Client: The target is ribonuclease VapC from Hyphomicrobiales: MLLETTIISKFSPDKNEKPSDAVKAWFHEQGEADALYLSAITIAEVEKGMRSLHRRGVIERAKRLNAWLDFILESFGDRILNVDPIVARIAGAMEDMATAKGRHPRLGDVIIAATAKGYGLTVITENLKDFVPLGVAVDLPAVFKP

The starting minibinder is: GYSATIVIRRLPSGLLEFRVETYFHPNGSTDPDDEGDRTEVYEIDIDAPPSRRDDLLAFAQTLAAILVRRLARQ

In silico complex, binder last:
């Protein structure tokens, strides 16, 4: 399973809303099963958020977010999937298809979807409407639903 | 085999420090309480307010499990 950025960010020290016990248990179960992947784009999105906090003078939050990101990098390692040329070609095809249907997906979402498709993974996201049209396997486990 | 231990301490600032210690056991043990012949492989520290203790502990436990799985694959 490839976790979309907002899913992993639920565990960020920068979020006021805490994940439910059911969400925590699900995350632990999938981690124990060695089933979790991230996109390199997720790292870029979190880094941007951390740097925005720092530039706005919210230094303590930026430090905590940076340590959180370092922990993710160390733990996931090679389960953080790169945007190689194969993934990049899939992303270009997805973006062209979406444009032809009158849609304007975020480049980050296109690359995440393309990464999942290139690796045969399902995207886990709360933003189903943003990913389903890209022609990638998408899901949201019941534990995330109100 | 590999094991992980999470150590929590209160910092002078009032924050909690979560330190994840990962060890290699030449004898094949995966028991985090086995302090025998072992070598530290990784150490990662995260700070958080005390109000986030349970959230960060749960997160640290999961990431430690992911890390142990990654190390075992190598």
């Amino acid at each position: 399973m490839l976790l979309e950025t907002t899913i992993i960010s639920k565990f960020s020290p920068d979020k006021n809303e805490k994940p439910s016990d059911a969400v925590k248990a699900w995350f632990h179960e999938q981690g124990e099963a060695d089933a979790l992947y991230l996109s390199a784009i997720t790292i870029a999105e979190v880094e941007k958020g951390m740097r925005s906090l720092h530039r706005r003078g919210v230094i303590e939050r930026a430090k905590r977010l940076n340590a959180w990101l370092d922990f993710i990098l160390e733990s996931f390692g090679d389960r953080i999937l790169n945007v190689d040329p194969i993934v990049a070609r899939i992303a270009g095809a997805m973006e062209d298809m979406a444009t032809a249907k009158g849609r304007h997906p975020r480049l980050g979402d296109v690359i995440i979807a393309a990464t999942a498709k290139g690796y045969g993974l399902t995207v886990i996201t709360e933003n189903l409407k943003d990913f389903v049209p890209l022609g990638v396997a998408v899901d949201l486990p019941a534990v995330f639903k109100p | 085999g590999y094991s992980a231990t999470i150590v929590i301490r209160r910092l002078p600032s009032g924050l909690l420090e979560f330190r994840v210690e990962t060890y290699f056991h030449p004898n094949g043990s995966t028991d985090p309480d086995d302090e025998g012949d072992r070598t530290e492989v990784y150490e990662i520290d995260i700070d958080a307010p005390p109000s986030r203790r349970d959230d960060l502990l749960a997160f640290a436990q999961t990431l430690a499990a992911i890390l142990v799985r990654r190390l075992a694959r190598q």

Consultant: All structures and binding outcomes here are computed, with no affinity measurements behind them.

Client: Does the Asp47→Asn/Ala64→Leu mutant retain less affinity than the starting design, our baseline?

Consultant: Yes, far less is predicted. Binder Asp47, on the third strand, only grazes target Arg64, and binder Ala64, in the helix, grazes target Phe71. The mutant has no reliable docked position. Lost charge attraction or crowding by leucine could be responsible.

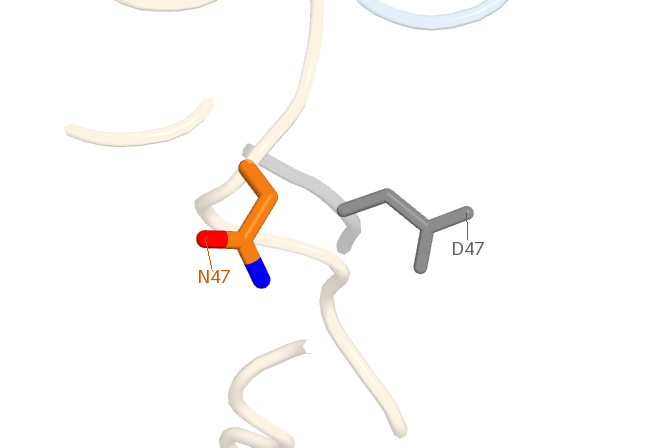
Asp47→Asn overlaid on the earlier pose, with old side chains gray, new ones orange and target residues blue, though none is near enough to draw here. In every panel, a dashed line is a polar contact in that particular model; only those that persist from model to model count as bonds in the text.

Client: Does Val20→Ala/Ala65→Glu help or hurt?

Consultant: It hurts badly in the prediction, leaving the binding mode uncertain. Binder Val20, on the second strand, rests against target Phe71, while helix residue Ala65 lies just within reach of target His28 and Glu32. Alanine may cover the ring poorly, and glutamate may repel Glu32.

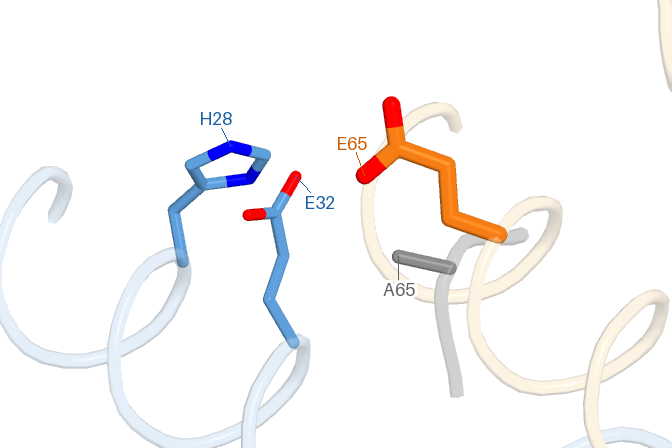
Ala65→Glu with target His28 and Glu32.

Client: How does Ala58→Tyr/Arg73→Lys compare with the baseline?

Consultant: Its predicted affinity falls far short. In the binder helix, Ala58 sits against target Lys24, and Arg73 forms salt bridges with target Asp34 and Asp78. No dependable complex emerges. Lysine keeps the charge, so tyrosine's bulk is a reasonable suspect, though neither replacement is isolated.

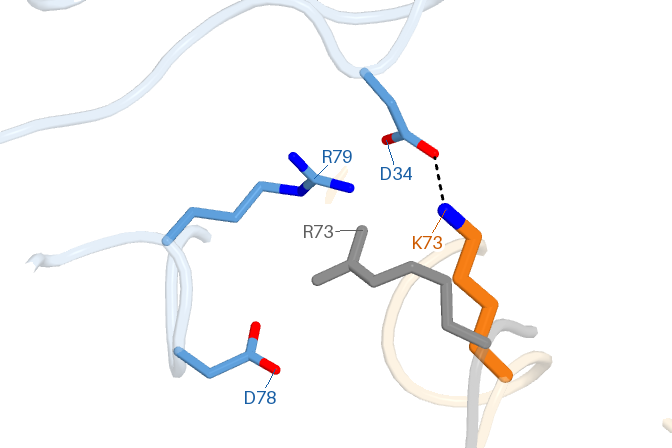
Arg73→Lys with target Asp34, Asp78 and Arg79.

Client: Predict the direction in which Val7→Arg shifts affinity.

Consultant: Upward; affinity is expected to rise, and this becomes the baseline. Neither side chain at this first-strand position touches the target consistently. Binder Leu67 gains contact with target Glu74, while binder Arg70 leaves target Gly77. These small shifts offer no clear explanation.

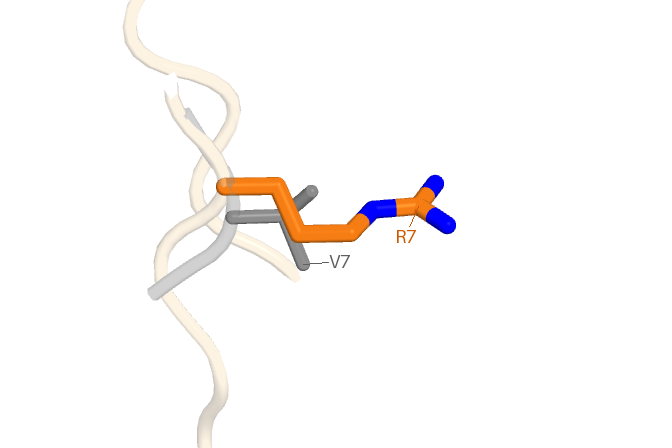
Val7→Arg, with no target residue near enough to draw.

Client: Label Phe59→Val/Leu63→Val as a gain, a loss or neutral.

Consultant: A large predicted loss. Both are binder helix residues: Phe59 nestles among target Phe11, Phe27, Trp68 and Ile72, and Leu63 meets target Phe27, Phe71, Ile72 and Ser75. The mutant cannot be placed with confidence. Valines probably underfill this hydrophobic surface, and their branching near the backbone suits helices poorly.

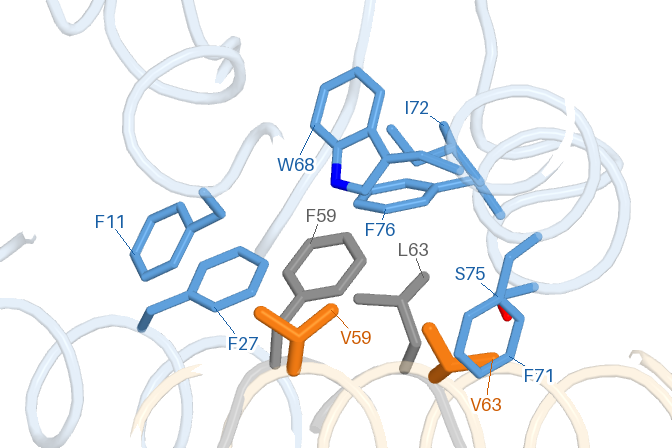
Phe59→Val/Leu63→Val overlaid on the earlier pose, with target Phe11, Phe27, Trp68, Phe71, Ile72, Ser75 and Phe76.

Client: Does Arg70→Tyr retain less affinity than the baseline?

Consultant: Yes, much less is expected. Binder Arg70, late in the helix, holds target Glu74 through both a salt bridge and a hydrogen bond to its backbone. With tyrosine, the docking becomes uncertain, plausibly because a neutral ring cannot reproduce that double grip.

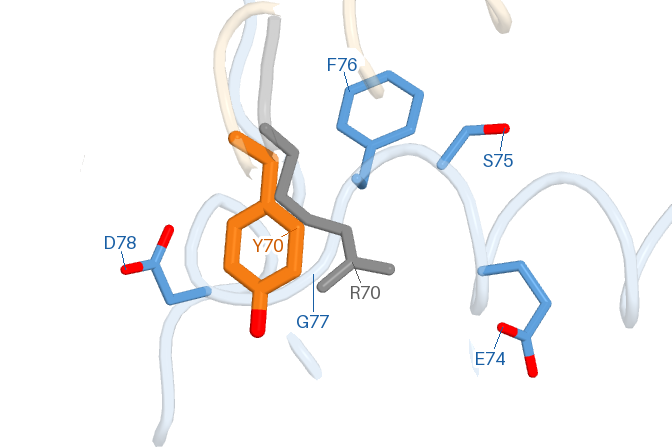
Arg70→Tyr with target Glu74, Ser75, Phe76, Gly77 and Asp78.

Client: Does Arg70→Phe help or hurt?

Consultant: It is predicted to hurt severely, again without a settled pose. Phenylalanine offers target Glu74 neither a charge nor a side-chain hydrogen-bond donor. Both aromatic results suggest that this binder position needs a flexible, positive side chain.

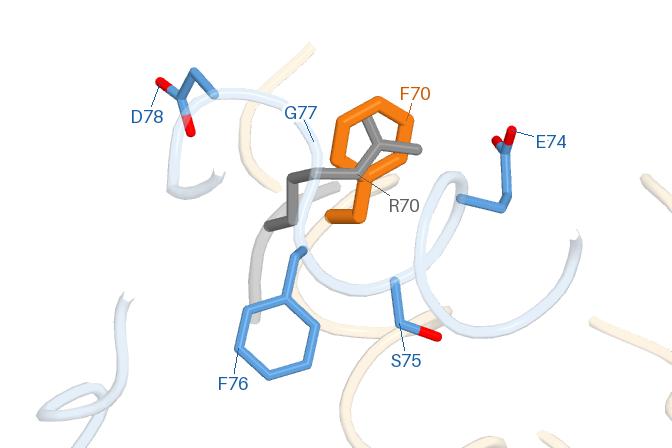
Arg70→Phe overlaid on the earlier pose, with target Glu74, Ser75, Phe76, Gly77 and Asp78.

Client: Where does Leu63→Val/Leu67→Met stand against the baseline?

Consultant: Far below it in predicted affinity, with no trustworthy arrangement on the target. Binder Leu67 lies against target Glu74 and Ser75, one helical turn beyond Leu63 and its hydrophobic contacts. Valine at 63 now appears in two heavy losses, which suggests it is too short, although each includes another replacement.

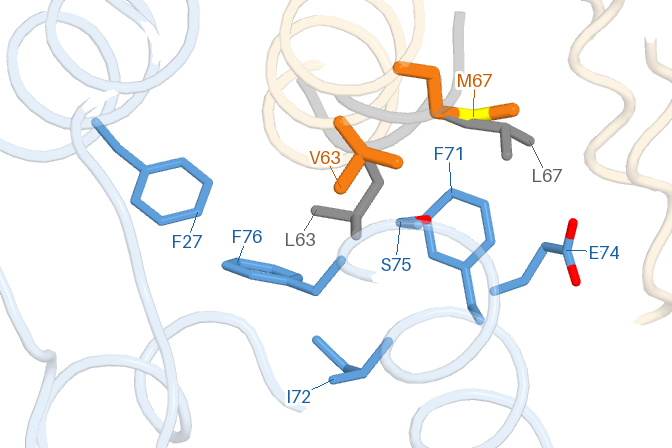
Leu63→Val/Leu67→Met with target Phe27, Phe71, Ile72, Glu74, Ser75 and Phe76.

Client: Which way does Arg73→Glu move affinity?

Consultant: Downward; the computed affinity drops. Binder Arg73 pairs with target Asp34 and Asp78 but sits near the positive target Arg79. Glutamate reverses this, bridging to Arg79 while facing the like charge of Asp34. One new salt bridge apparently cannot repay the two surrendered.

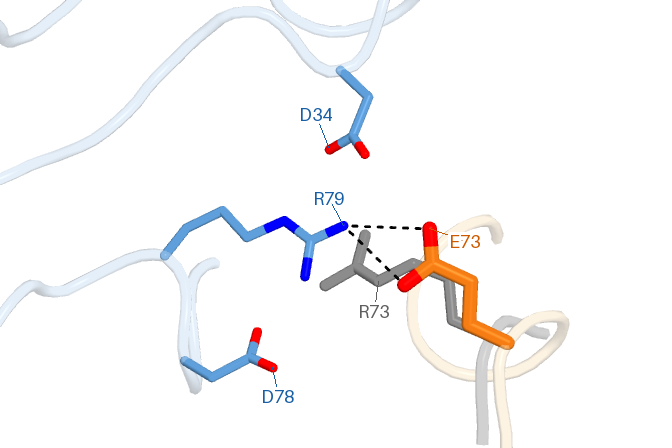
Arg73→Glu with target Asp34, Asp78 and Arg79.

Client: Is Asp55→Gln a gain, a loss or neutral?

Consultant: A large loss, as modelled. Near the start of the binder helix, Asp55 touches target Lys18 and Pro19 and forms a salt bridge with target Lys24. The mutant has no convincing pose. Glutamine is longer and uncharged, so it probably fits less well between these lysines.

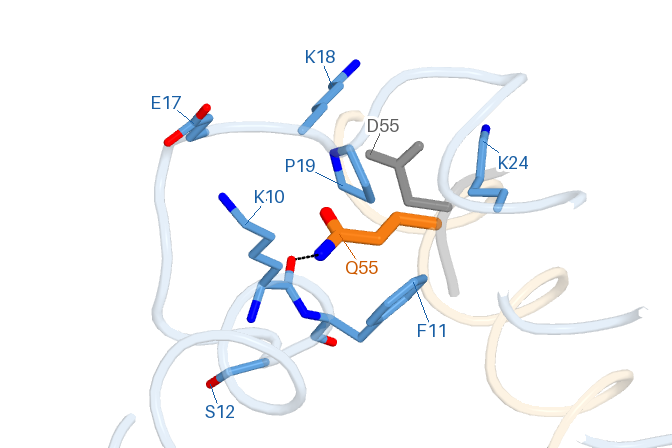
Asp55→Gln with target Lys10, Phe11, Ser12, Glu17, Lys18, Pro19 and Lys24.

Client: Does Glu17→Arg/Leu67→Gln retain less affinity than the baseline?

Consultant: No, it is predicted to hold far more, and both replacements carry forward. Binder position 17, on the second strand, makes no lasting target contact either way. Binder Gln67 keeps leucine's contact with target Ser75 but loses the one with Glu74.

The binder's sheet also resettles. Phe18 takes over from Val20 and Ile46 on target Phe71, Ile46 reaches target Trp68, and Asp47 forms a salt bridge with target Arg64. Glutamine may suit its polar surroundings, but the credit cannot be divided.

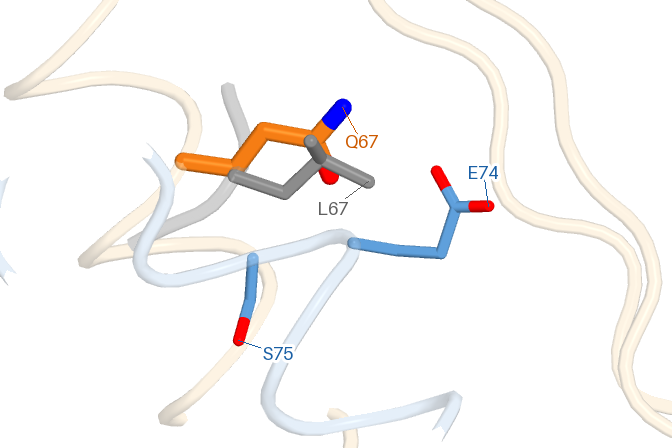
Leu67→Gln with target Glu74 and Ser75.

Client: Does Ala60→Leu help or hurt?

Consultant: It hurts greatly in the prediction. Both side chains at this binder helix position touch target Phe71. With leucine, however, binder Ile46 leaves target Trp68, and binder Arg52 loses its backbone hydrogen bond to target Ser12 and its contact with Pro13. The extra bulk may disturb how this baseline sits.

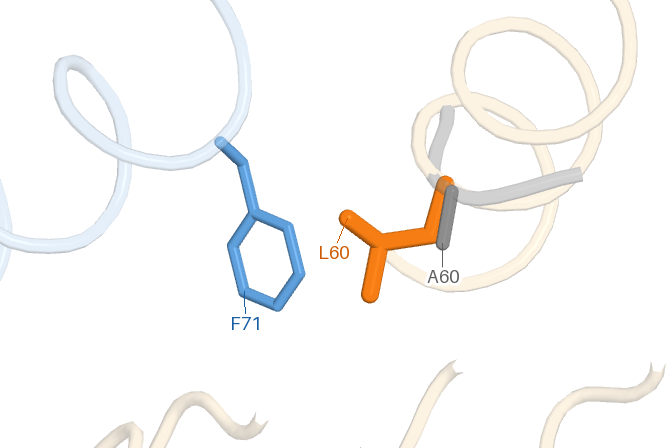
Ala60→Leu with target Phe71.

Client: How does Gln67→Asp compare with the baseline?

Consultant: It falls short in expected affinity. Aspartate still touches target Ser75, but binder Asp55 loses its salt bridge to target Lys24, and binder Ile46 leaves target Ala67 and Trp68. A negative charge near target Glu74 may be unwelcome, and aspartate is also a poorer helix former.

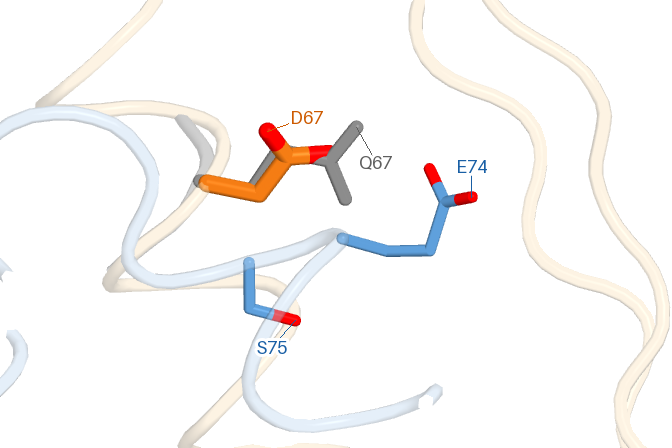
Gln67→Asp with target Glu74 and Ser75.

Client: Predict how Leu56→Thr/Leu63→Glu shifts affinity.

Consultant: Sharply downward; the prediction gives no reliable complex. In the binder helix, Leu56 only brushes target Phe71, whereas Leu63 lies against target Phe71, Ser75 and Phe76. Burying a charge among those rings is the likelier problem, though threonine may contribute.

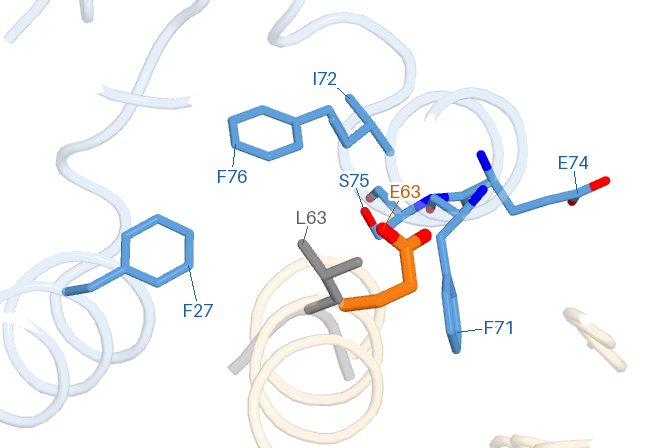
Leu63→Glu overlaid on the earlier pose, with target Phe27, Phe71, Ile72, Glu74, Ser75 and Phe76.

Client: Label Ala58→Tyr/Leu63→Tyr as a gain, a loss or neutral.

Consultant: A heavy predicted loss, with the docking unresolved. Binder Ala58 now scarcely reaches target Lys24, while Leu63 occupies the aromatic patch. Either tyrosine could be too large. Both positions also feature in earlier losses, so neither can be singled out.

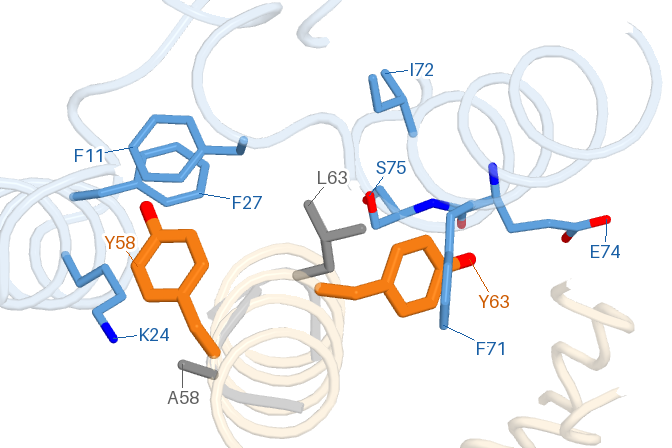
Ala58→Tyr/Leu63→Tyr overlaid on the earlier pose, with target Phe11, Lys24, Phe27, Phe71, Ile72, Glu74 and Ser75.

Client: Does Glu21→Gln retain less affinity than the baseline?

Consultant: No, it holds more by prediction and becomes the baseline. Neither residue at this second-strand position stays in contact with the target. Binder Val20 and Ile46 return to target Phe71 as binder Phe18 leaves it. Removing a negative charge may help indirectly, but the contacts do not establish why.

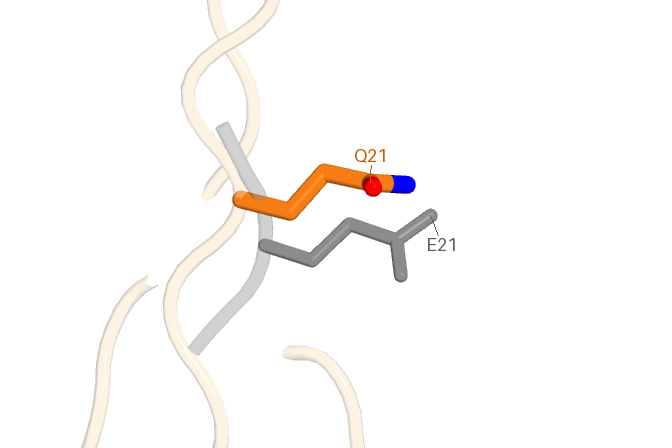
Glu21→Gln with the old binder overlaid on the new pose and no target residue near enough to draw.

Client: Does Leu15→Tyr/Tyr42→Phe help or hurt?

Consultant: Neither; predicted affinity is about the same, so the baseline stays. On the binder's second strand, Tyr15 rests against target Arg64, which leucine only skims. On the third, Phe42 keeps tyrosine's contacts with target Phe71 and Glu74. The hydroxyl looks dispensable, unless the two replacements offset each other.

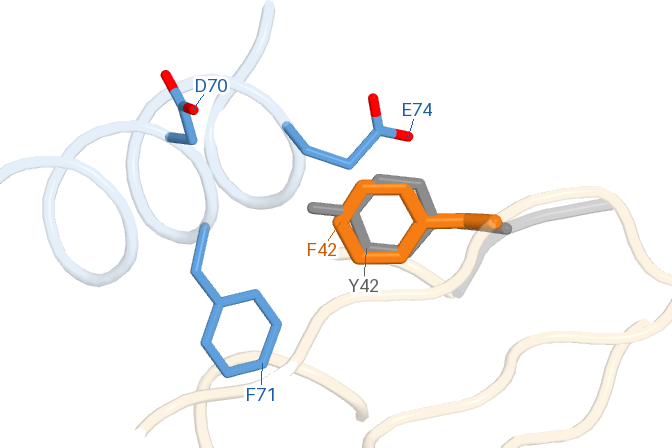
Tyr42→Phe with target Asp70, Phe71 and Glu74.

Client: How does Arg52→Asp compare with the baseline?

Consultant: It falls far short in computed affinity. Binder Arg52, in the loop before the helix, donates hydrogen bonds to the backbone of target Ser12 and Lys15. Aspartate gains a salt bridge with target Lys18 but cannot donate those bonds. Gripping the target loop's backbone seems to matter more than pairing with its lysine.

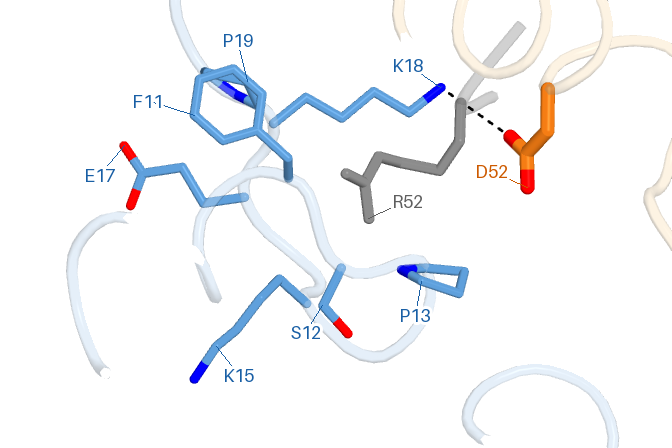
Arg52→Asp with target Phe11, Ser12, Pro13, Lys15, Glu17, Lys18 and Pro19.

Client: In which direction does Glu40→Leu/Ala60→Leu shift affinity?

Consultant: Upward; affinity is predicted to rise, and both replacements are kept. Binder position 40, on the third strand, has no persistent target contact before or after. Leu60 presses on target Phe71, which alanine only grazes in this baseline. Binder Arg52 adds a hydrogen bond to the backbone of target Phe11, while binder Asp55 still touches target Lys24 but loses the salt bridge.

Ala60→Leu alone gives a large predicted loss on the previous baseline. Its effect may therefore depend on Gln21 or Leu40, or the gain may come from Leu40 itself.

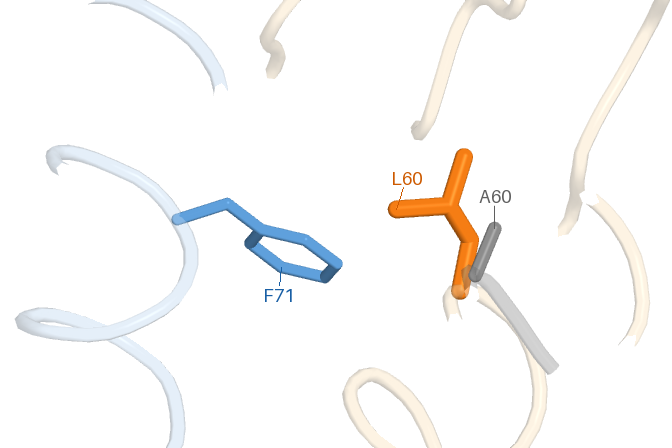
Ala60→Leu with target Phe71.

Client: Which design is best overall?

Consultant: That last mutant, with binding predicted to be far better than at the start and a confidently modelled interface. It carries Val7→Arg/Glu17→Arg/Glu21→Gln/Glu40→Leu/Ala60→Leu/Leu67→Gln.

Its sequence is: GYSATIRIRRLPSGLLRFRVQTYFHPNGSTDPDDEGDRTLVYEIDIDAPPSRRDDLLAFLQTLAAIQVRRLARQ

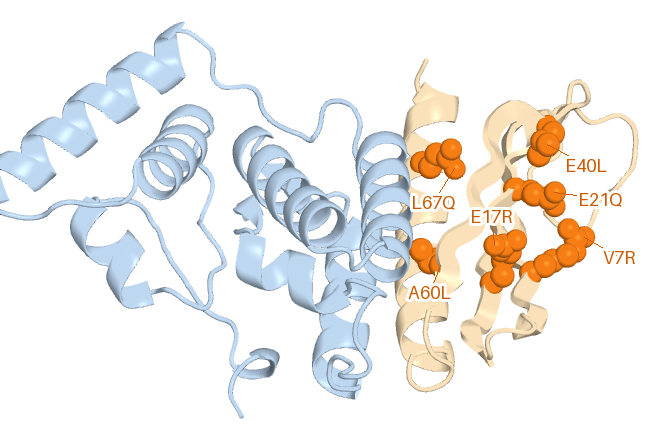
The final complex, with the target pale blue, the binder pale orange and side chains that differ from the start as orange spheres.

Client: What does this target want from a binder?

Consultant: The predictions favor a hydrophobic center with polar anchors on both sides. Binder Phe59 and Leu63 cover the target's patch of Phe11, Phe27, Trp68, Phe71, Ile72 and Phe76, while binder Val20, Tyr42, Ile44, Ile46 and Leu60 surround Phe71.

On one side, the models favor binder Arg52 for the target loop's backbone and Asp55 beside target Lys18 and Lys24. On the other, they favor binder Gln67 and Arg70 at target Glu74, with Arg69 bridging to target Glu32 and Asp34. Arginine also beats glutamate at binder position 73, although its salt bridges are absent from the final model. Every accepted step makes the binder more positive through positions outside the interface, a suggestive trend with no established cause.

The predictions argue against acids at binder positions 52, 67 and 73, aromatic rings at 70, and glutamine at 55. On the weaker evidence of paired replacements, they also disfavor shrinking Phe59, replacing Leu63 or putting tyrosine at 58. Extra bulk at 60 is favored only in some sequence contexts.